Side-chain replacements in a minibinder against a DUF4259 protein

Our target is a DUF4259 domain-containing protein from Planctomycetota.

Target sequence: MGSWGPGIFDNDAARDHLFEVTRELADQVEQALADATALKLTGKTTTNAELAETLDAVLPNIEIICVLHESLGGGFLPEPESAAEWQSQFEQLAETSTAERRDVIRETFERLLRLAEQCWEE

Starting binder: PPPPPPPLAGESVRAAKRRFKKRAEAVLADSGLSAAEKRRLLRQIKYDLAKYIQRLKRYRKIRRRAERRRRSSSSSSSRSRSQ

Predicted complex (target, then binder):
């Protein structure tokens, strides 16, 4: 039960490690969104550069979570409601992007939501 | 440290969610906890549930795979035993 194959992740200890690594990335996403929200609320002259800097790891962290989950079959995923909330918050906080970039961003959150739905389904 | 116990035999995702919801309700009802402590514990319960659900589904897949191997091996090794 603690080990079921020869692969590096075919055991509970490695799976627990994967979960904790990806959970930390998710915590960083939530903290960045909270920090950006606070900047907007407290700074009348908050610049796009300050907001972009605060948010710059959000999409990469989400991508890493998704890639690891699809590649390794595990790791932390937010509840579907939380994934949708992350998208809403990011879109409200992030400034203008090209149409191509907006499509990539939308697809990134759609991938996250799909995986979250599968993970949390009964 | 010893490995965590396997998931409860036959527990569904829905049943696990109900069990963890009861833990969350107990935290909310605990007048000895501050609001900040309640938020921290509820967050931890959510993470514990997420981890448990994945472990439950993983062990379900492991058992299903082992069952398929037994049935396939038995079918392969006999001339029409399981035809």
């Amino acid at each position: 039960m603690g080990s079921w194959g020869p692969g590096i992740f075919d055991n509970d200890a490695a799976r627990d490690h994967l979960f904790e690594v990806t959970r930390e990335l998710a915590d960083q996403v939530e903290q960045a969104l909270a920090d950006a929200t606070a900047l907007k609320l407290t700074g009348k002259t908050t610049t796009n550069a300050e907001l972009a800097e605060t948010l710059d790891a959000v999409l990469p962290n989400i991508e890493i979570i998704c890639v690891l989950h699809e590649s390794l079959g595990g790791g932390f995923l937010p509840e579907p409601e939380s994934a949708a909330e992350w998208q809403s918050q990011f879109e409200q906080l992030a400034e203008t992007s090209t149409a191509e970039r907006r499509d990539v961003i939308r697809e990134t959150f759609e991938r996250l939501l799909r995986l979250a739905e599968q993970c949390w389904e009964e | 440290p010893p490995p965590p116990p396997p998931p409860l035999a036959g527990e569904s995702v829905r049943a696990a969610k109900r069990r963890f919801k009861k833990r969350a309700e107990a935290v909310l009802a605990d007048s000895g906890l501050s609001a900040a402590e309640k938020r921290r514990l509820l967050r931890q319960i959510k993470y514990d549930l997420a981890k448990y659900i994945q472990r439950l589904k993983r062990y379900r897949k492991i058992r299903r795979r082992a069952e398929r191997r037994r049935r396939s091996s038995s079918s392969s090794s006999s001339r029409s035993r399981s035809q």

Every structure and binding outcome here comes from computed predictions of the complex, not from measurement.

We begin with R43H, K51I and R55M, which make binding much less likely, by the model. In the starting design, our reference, these binder residues form salt bridges with the target: Arg43 with Asp27 and Glu30, Lys51 with Asp16 and Glu20, and Arg55 with Asp12. The variant cannot be placed reliably, perhaps because so much charge pairing disappears at once.

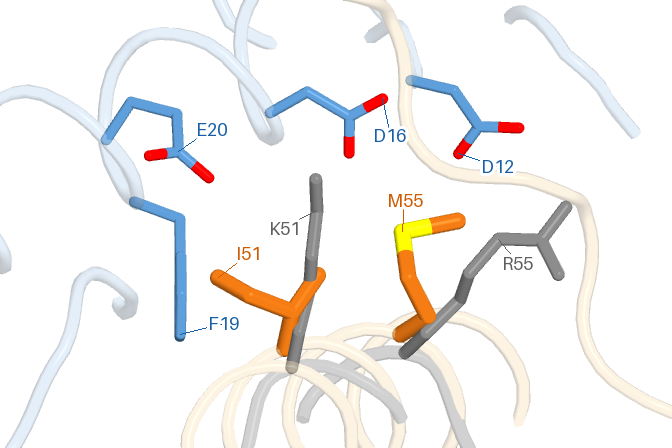
K51I and R55M, laid onto the reference pose by target Asp12, Asp16, Phe19 and Glu20, with old side chains gray, new ones orange and target residues blue. In every panel, a dashed line is a polar contact in that particular model; some don't hold up in repeat predictions, and the text doesn't count them.

With L49D and I62V, the modelled chance of binding drops sharply. Binder position 49 still touches the target's Trp120, but now puts a negative charge near its Glu79, a probable repulsion. The smaller Val62 keeps contact with target Trp4 and adds Met1.

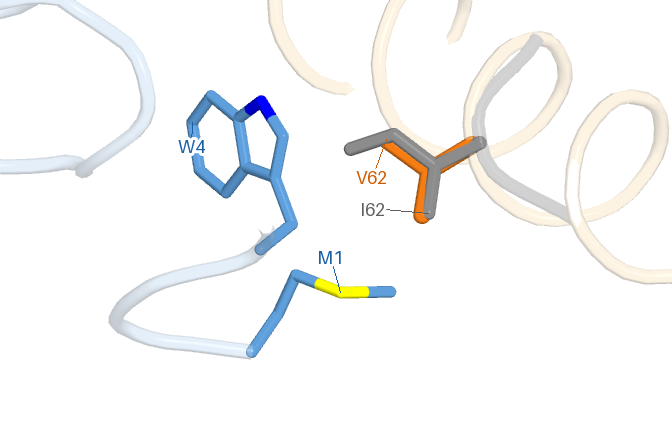
I62V with target Met1 and Trp4.

Next come R43M, Y47Q and A50Y, a combination predicted to be far less likely to bind. The binder's Tyr50 reaches further than alanine did, to target Pro78 and Glu79. But Met43 makes no lasting contact, and Gln47 keeps only the target's Arg23, giving up Phe76 and the hydrogen bond to Asp27. Those losses may outweigh the added surface.

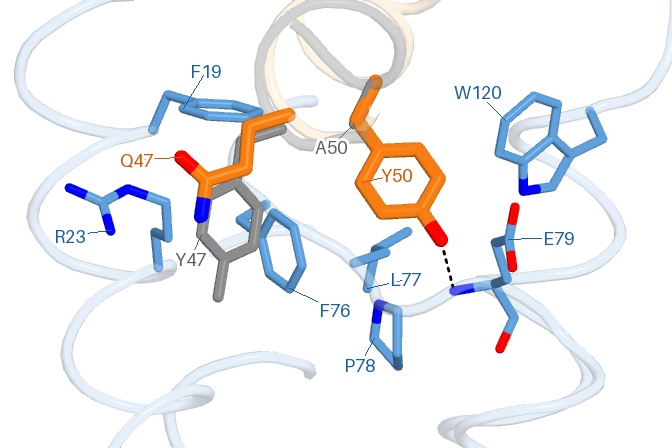
A50Y and Y47Q with target Phe19, Arg23, Phe76, Glu79 and Trp120.

For Y47R, K57M and Y59A, the model finds binding much less likely and offers no dependable pose. In the reference, binder Lys57 hydrogen-bonds to the target backbone at Gln118, Cys119 and Glu121, which a methionine side chain cannot do. Binder Tyr59 lies against target Trp4 and bonds to Asp12, both probably beyond alanine's reach. The ring at 47 goes too.

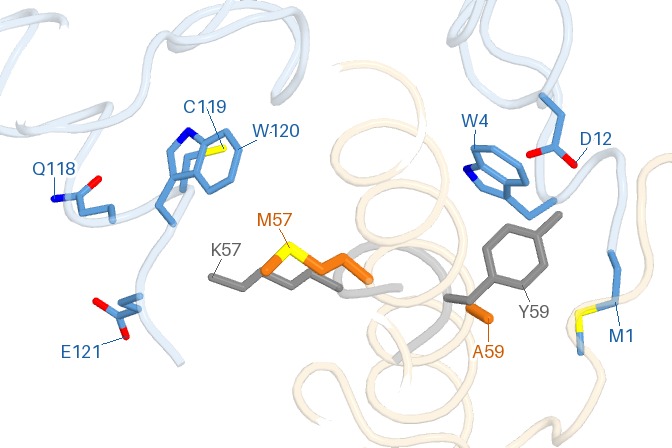
K57M and Y59A, laid onto the reference pose by target Trp4, Asp12, Gln118, Cys119 and Glu121.

The variant carrying Y47L, Y59I and R63I is far less likely to bind, by the model. Its placement is uncertain, so we reason from the reference. Binder Arg63 has no steady partner, whereas the tyrosines hydrogen-bond to target Asp27 and Asp12. Leucine and isoleucine offer nonpolar surface but no hydroxyl, which may be the trouble.

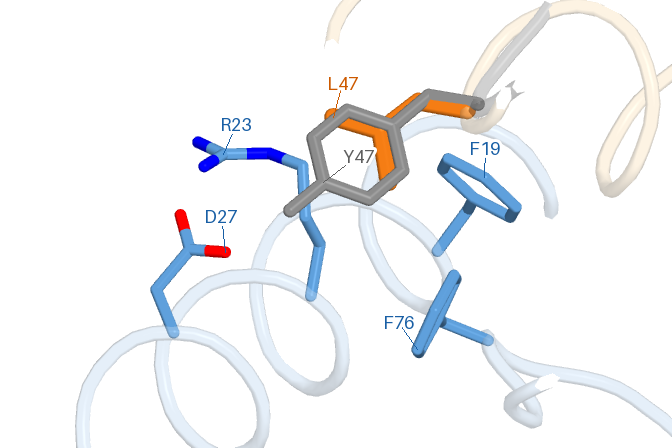
Y47L with target Phe19, Arg23, Asp27 and Phe76.

Now take V13I, I53T and K57F: predicted binding becomes much less likely, without a trustworthy pose. In the reference, binder Val13 rests against target Glu122 and Ile53 against Trp120. Threonine is a smaller, more polar neighbour for that ring, and phenylalanine cannot donate the hydrogen bonds of Lys57. Either could matter.

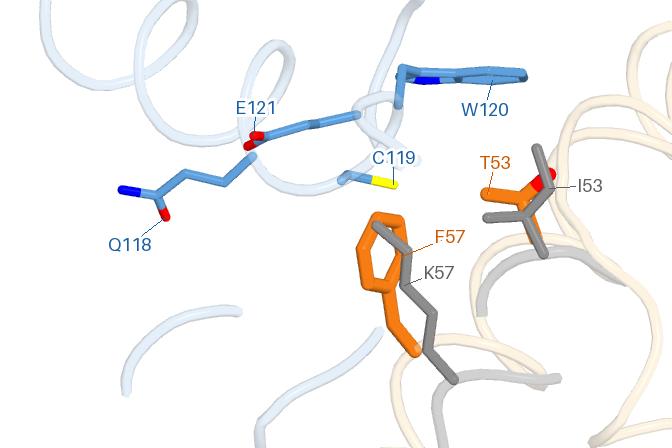
K57F and I53T with target Gln118, Cys119, Trp120 and Glu121.

R55D with R58Y lowers the modelled likelihood of binding. Both binder arginines had paired with target Asp12. Tyr58 keeps the packing against the target's Trp4 and Arg15 and adds a hydrogen bond to Trp4, but the salt bridges are gone, and Asp55 sits near the like-charged target Asp16. This acidic patch seems to prefer positive partners.

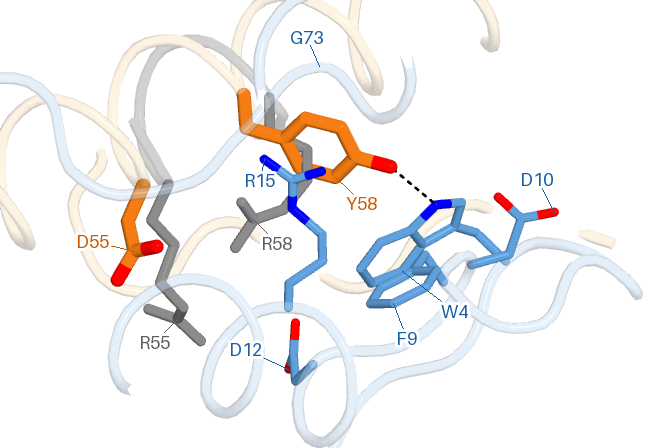
R58Y and R55D with target Trp4, Asp12 and Arg15.

R55N with R58E leaves the binder far less likely to bind, by the model. Its Asn55 finds no steady partner and its Glu58 only grazes target Trp4. Besides the salt bridges to target Asp12, this pair gives up the packing that Tyr58 preserved, which may explain the larger penalty.

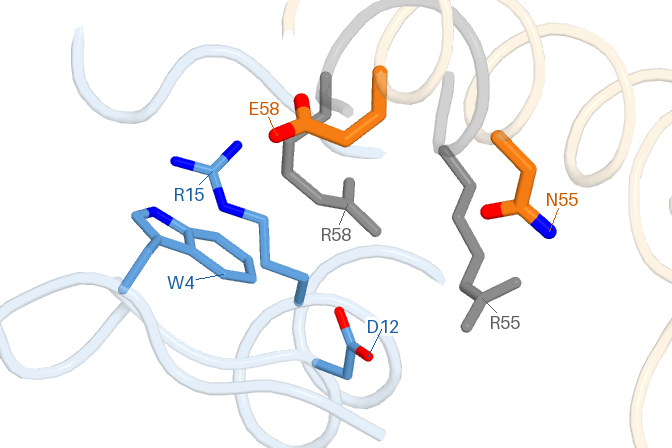
R58E and R55N with target Trp4, Asp12 and Arg15.

When we combine L49Y, A50L and R58D, the computed prospect of binding falls steeply. No pose is reliable. Binder Leu49 and Ala50 both lie against target Trp120 in the reference, so larger residues may crowd it, while Asp58 would present an acid to the target's Asp12.

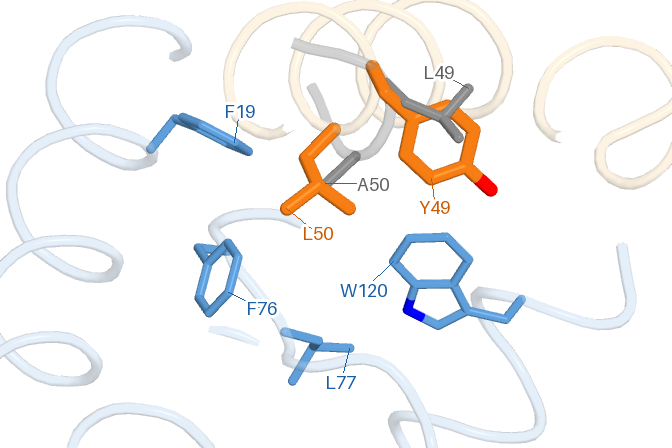
A50L and L49Y with target Phe19, Phe76 and Trp120.

K51W and I62S give a variant the model considers much less likely to bind. Binder Trp51 covers target Asp16 and Phe19 and hydrogen-bonds to Asp16, though without lysine's salt bridges. Ser62 lets go of target Trp4, and nearby binder Tyr59 loses Asp12. Loosening at that end of the helix is one plausible cause.

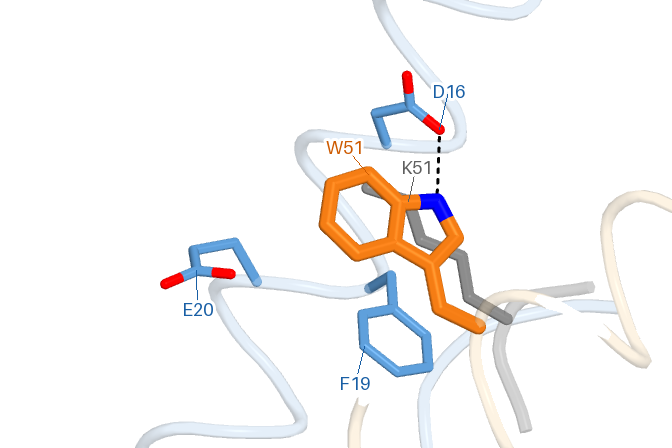
K51W with target Asp16, Phe19 and Glu20.

With S12T, K46Q and L49A, the design is more likely to bind, by the model. Binder Lys46 only brushed the target, whereas Gln46 settles against its Phe76, Glu79 and Trp120 and hydrogen-bonds to the Glu79 backbone. Ala49 still touches that tryptophan, and the binder's loop position 12 remains without a steady contact. Glutamine's fit is a reasonable explanation, although no replacement is isolated. All three carry forward as the new reference.

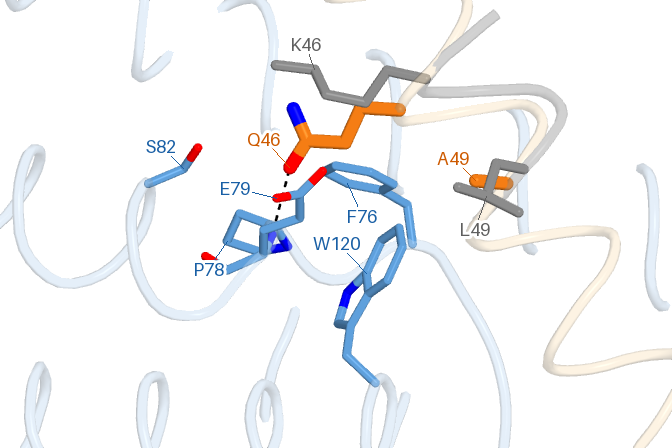
K46Q and L49A with target Phe76, Glu79, Ser82 and Trp120.

Adding R43L, Y47F and K51Y leaves the predicted likelihood of binding about the same. Binder Leu43 trades a salt bridge with target Asp27 for packing against Glu30. Tyr51 contacts target Phe19 and hydrogen-bonds to Asp16. Phe47 keeps tyrosine's packing but cannot bond to target Asp27. Gains and losses may cancel, and the reference stands.

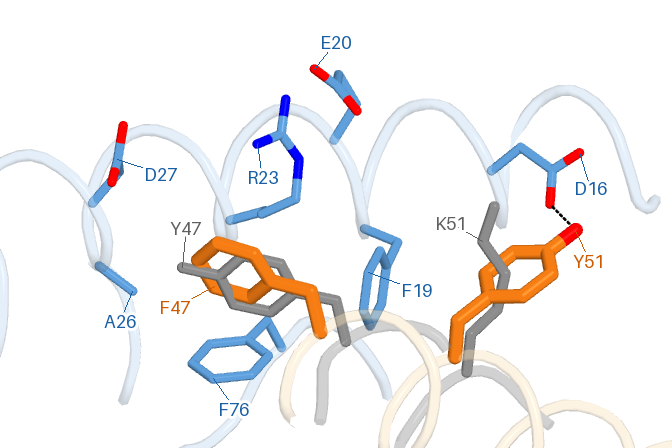
Y47F and K51Y with target Asp16, Phe19, Arg23, Asp27 and Phe76.

Binding is far less likely, by the model, after R14Q, Y47V and K51I. Binder Gln14 loses arginine's salt bridge to target Glu122, Val47 no longer reaches Asp27 or Phe76, and Ile51 keeps Phe19 but not Asp16. Binder Arg55 and Arg60 pick up new salt bridges, apparently without making up the difference.

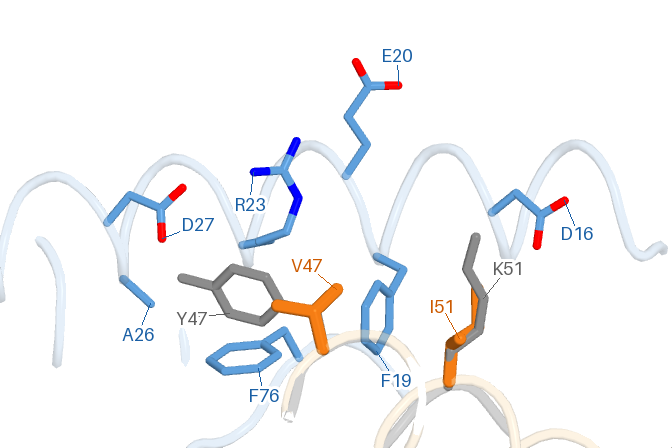
Y47V and K51I with target Asp16, Phe19, Arg23, Asp27 and Phe76.

Y47K and Q54R sharply reduce the modelled chance of binding. The binder adopts a different pose, with Lys47 hardly engaging the target. Binder Gln54 had bonded to the backbone of target Gly75 and touched Cys119; Arg54 instead pairs with Asp12 and Asp16. Extra positive charge, it seems, does not substitute for the original fit.

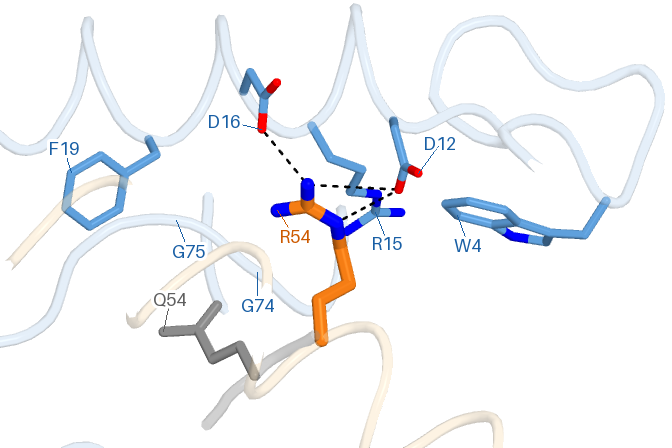
Q54R with target Asp12, Arg15, Asp16 and Gly75.

The pair A49S and K51L comes out much less likely to bind in the prediction. Binder Ser49 still meets target Trp120, though with a more polar side chain. Leu51 retains target Phe19 but cannot pair with Asp16, which binder Arg55 takes up. These modest contact changes do not fully explain so large a drop.

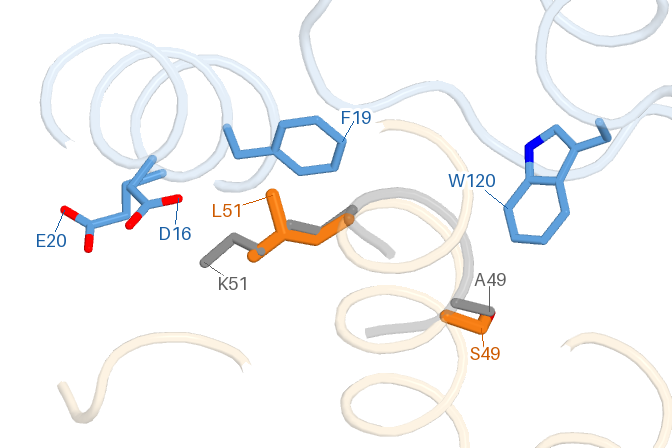
K51L and A49S with target Asp16, Phe19 and Trp120.

For P4K, R14H and Q54H, the model rates binding as less likely. Binder loop position 4 is marginal before and after. His14 gives up the salt bridge to target Glu122, and His54 shifts the backbone hydrogen bond from target Gly75 to Gly73, leaving Cys119. Binder Ala50 also loses target Phe19, suggesting a less snug helix.

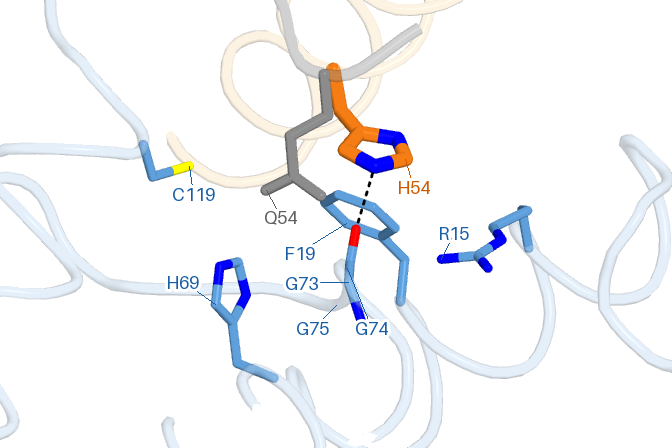
Q54H with target Phe19, Gly73, Gly75 and Cys119.

R43L and K51Y together raise the likelihood of binding, by the model, and become part of the reference. Binder Leu43 rests on target Glu30, while the binder's Arg39 and Arg40 form salt bridges to Glu30 and Asp27. Tyr51 offers a ring to target Phe19 and a hydrogen bond to Asp16. The earlier variant with this pair differed only by Y47F and gained nothing, so the hydroxyl of binder Tyr47 appears to matter.

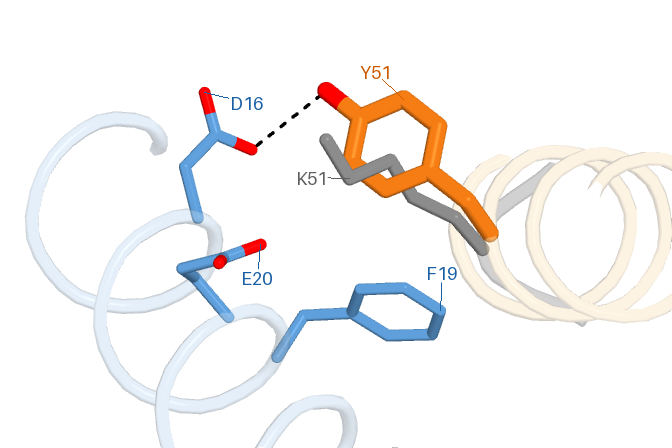
K51Y with target Asp16, Phe19 and Glu20.

With P3Y, V13K and A50F, the computed likelihood of binding goes down. Binder Tyr3 newly reaches target Phe19 and Glu20, and Phe50 extends alanine's contacts to Gly75, Leu77 and Cys119. Yet Lys13 only skims the target's tail, and binder Lys17 loses its salt bridge to Glu122. The added bulk may displace the helices, or Lys13 may disturb the tail contacts.

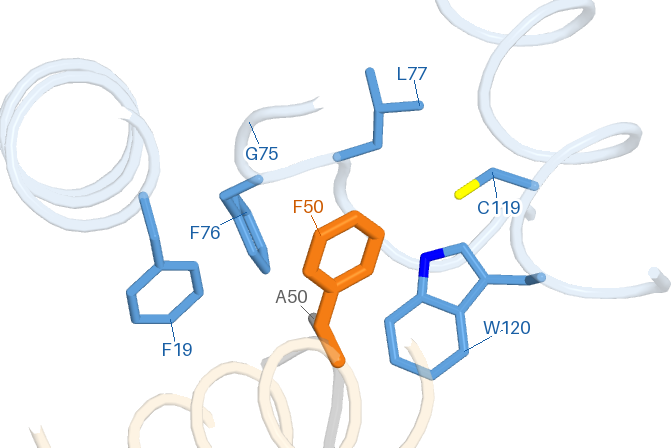
A50F with target Phe19, Gly75, Phe76, Leu77, Cys119 and Trp120.

The best design therefore carries S12T, R43L, K46Q, L49A and K51Y. By the model, it is far more likely to bind than the start, with a confidently predicted interface.

Final binder: PPPPPPPLAGETVRAAKRRFKKRAEAVLADSGLSAAEKRRLLLQIQYDAAYYIQRLKRYRKIRRRAERRRRSSSSSSSRSRSQ

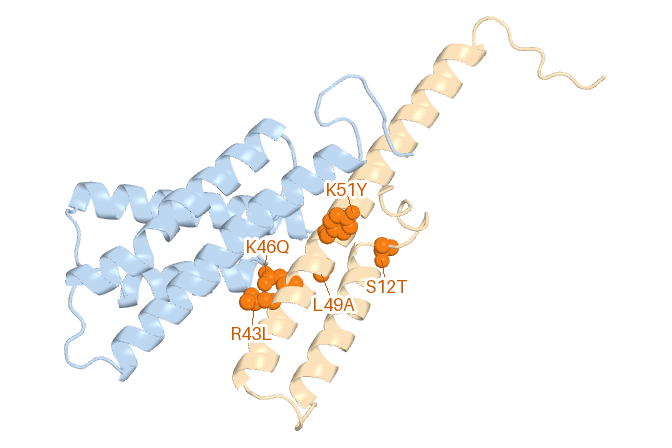
The final complex, with the target pale blue, the binder pale orange and side chains that differ from the start as orange spheres.

So what does this target want? Since replacements came in groups, most preferences are inferences. The predictions favor a helix lying closely against the target's Phe19, Phe76 and Trp120, with small alanines at binder positions 49 and 50 and nonpolar Ile53 alongside. Around them, they favor side chains that both pack and hydrogen-bond: binder Gln46 by target Glu79, Tyr47 by Asp27, Tyr51 by Asp16 and Gln54 by Gly75.

Further out, the favored design matches the target's acids with binder Arg55 and Arg58 at Asp12, Arg39 and Arg40 at Glu30 and Asp27, and Arg14 and Lys17 at Glu122. Leucine suits binder position 43 with those arginines nearby. Binder Lys57 holds the backbone of the target's tail, Tyr59 bonds to target Asp12, and Ile62 covers target Trp4.

The predictions argue against acids at binder positions 49, 55 and 58, bulk at 50, aliphatic side chains at 51, and giving up Tyr47, Lys57 or Tyr59. Added contacts alone do not make modelled binding more likely when established ones are lost along the way.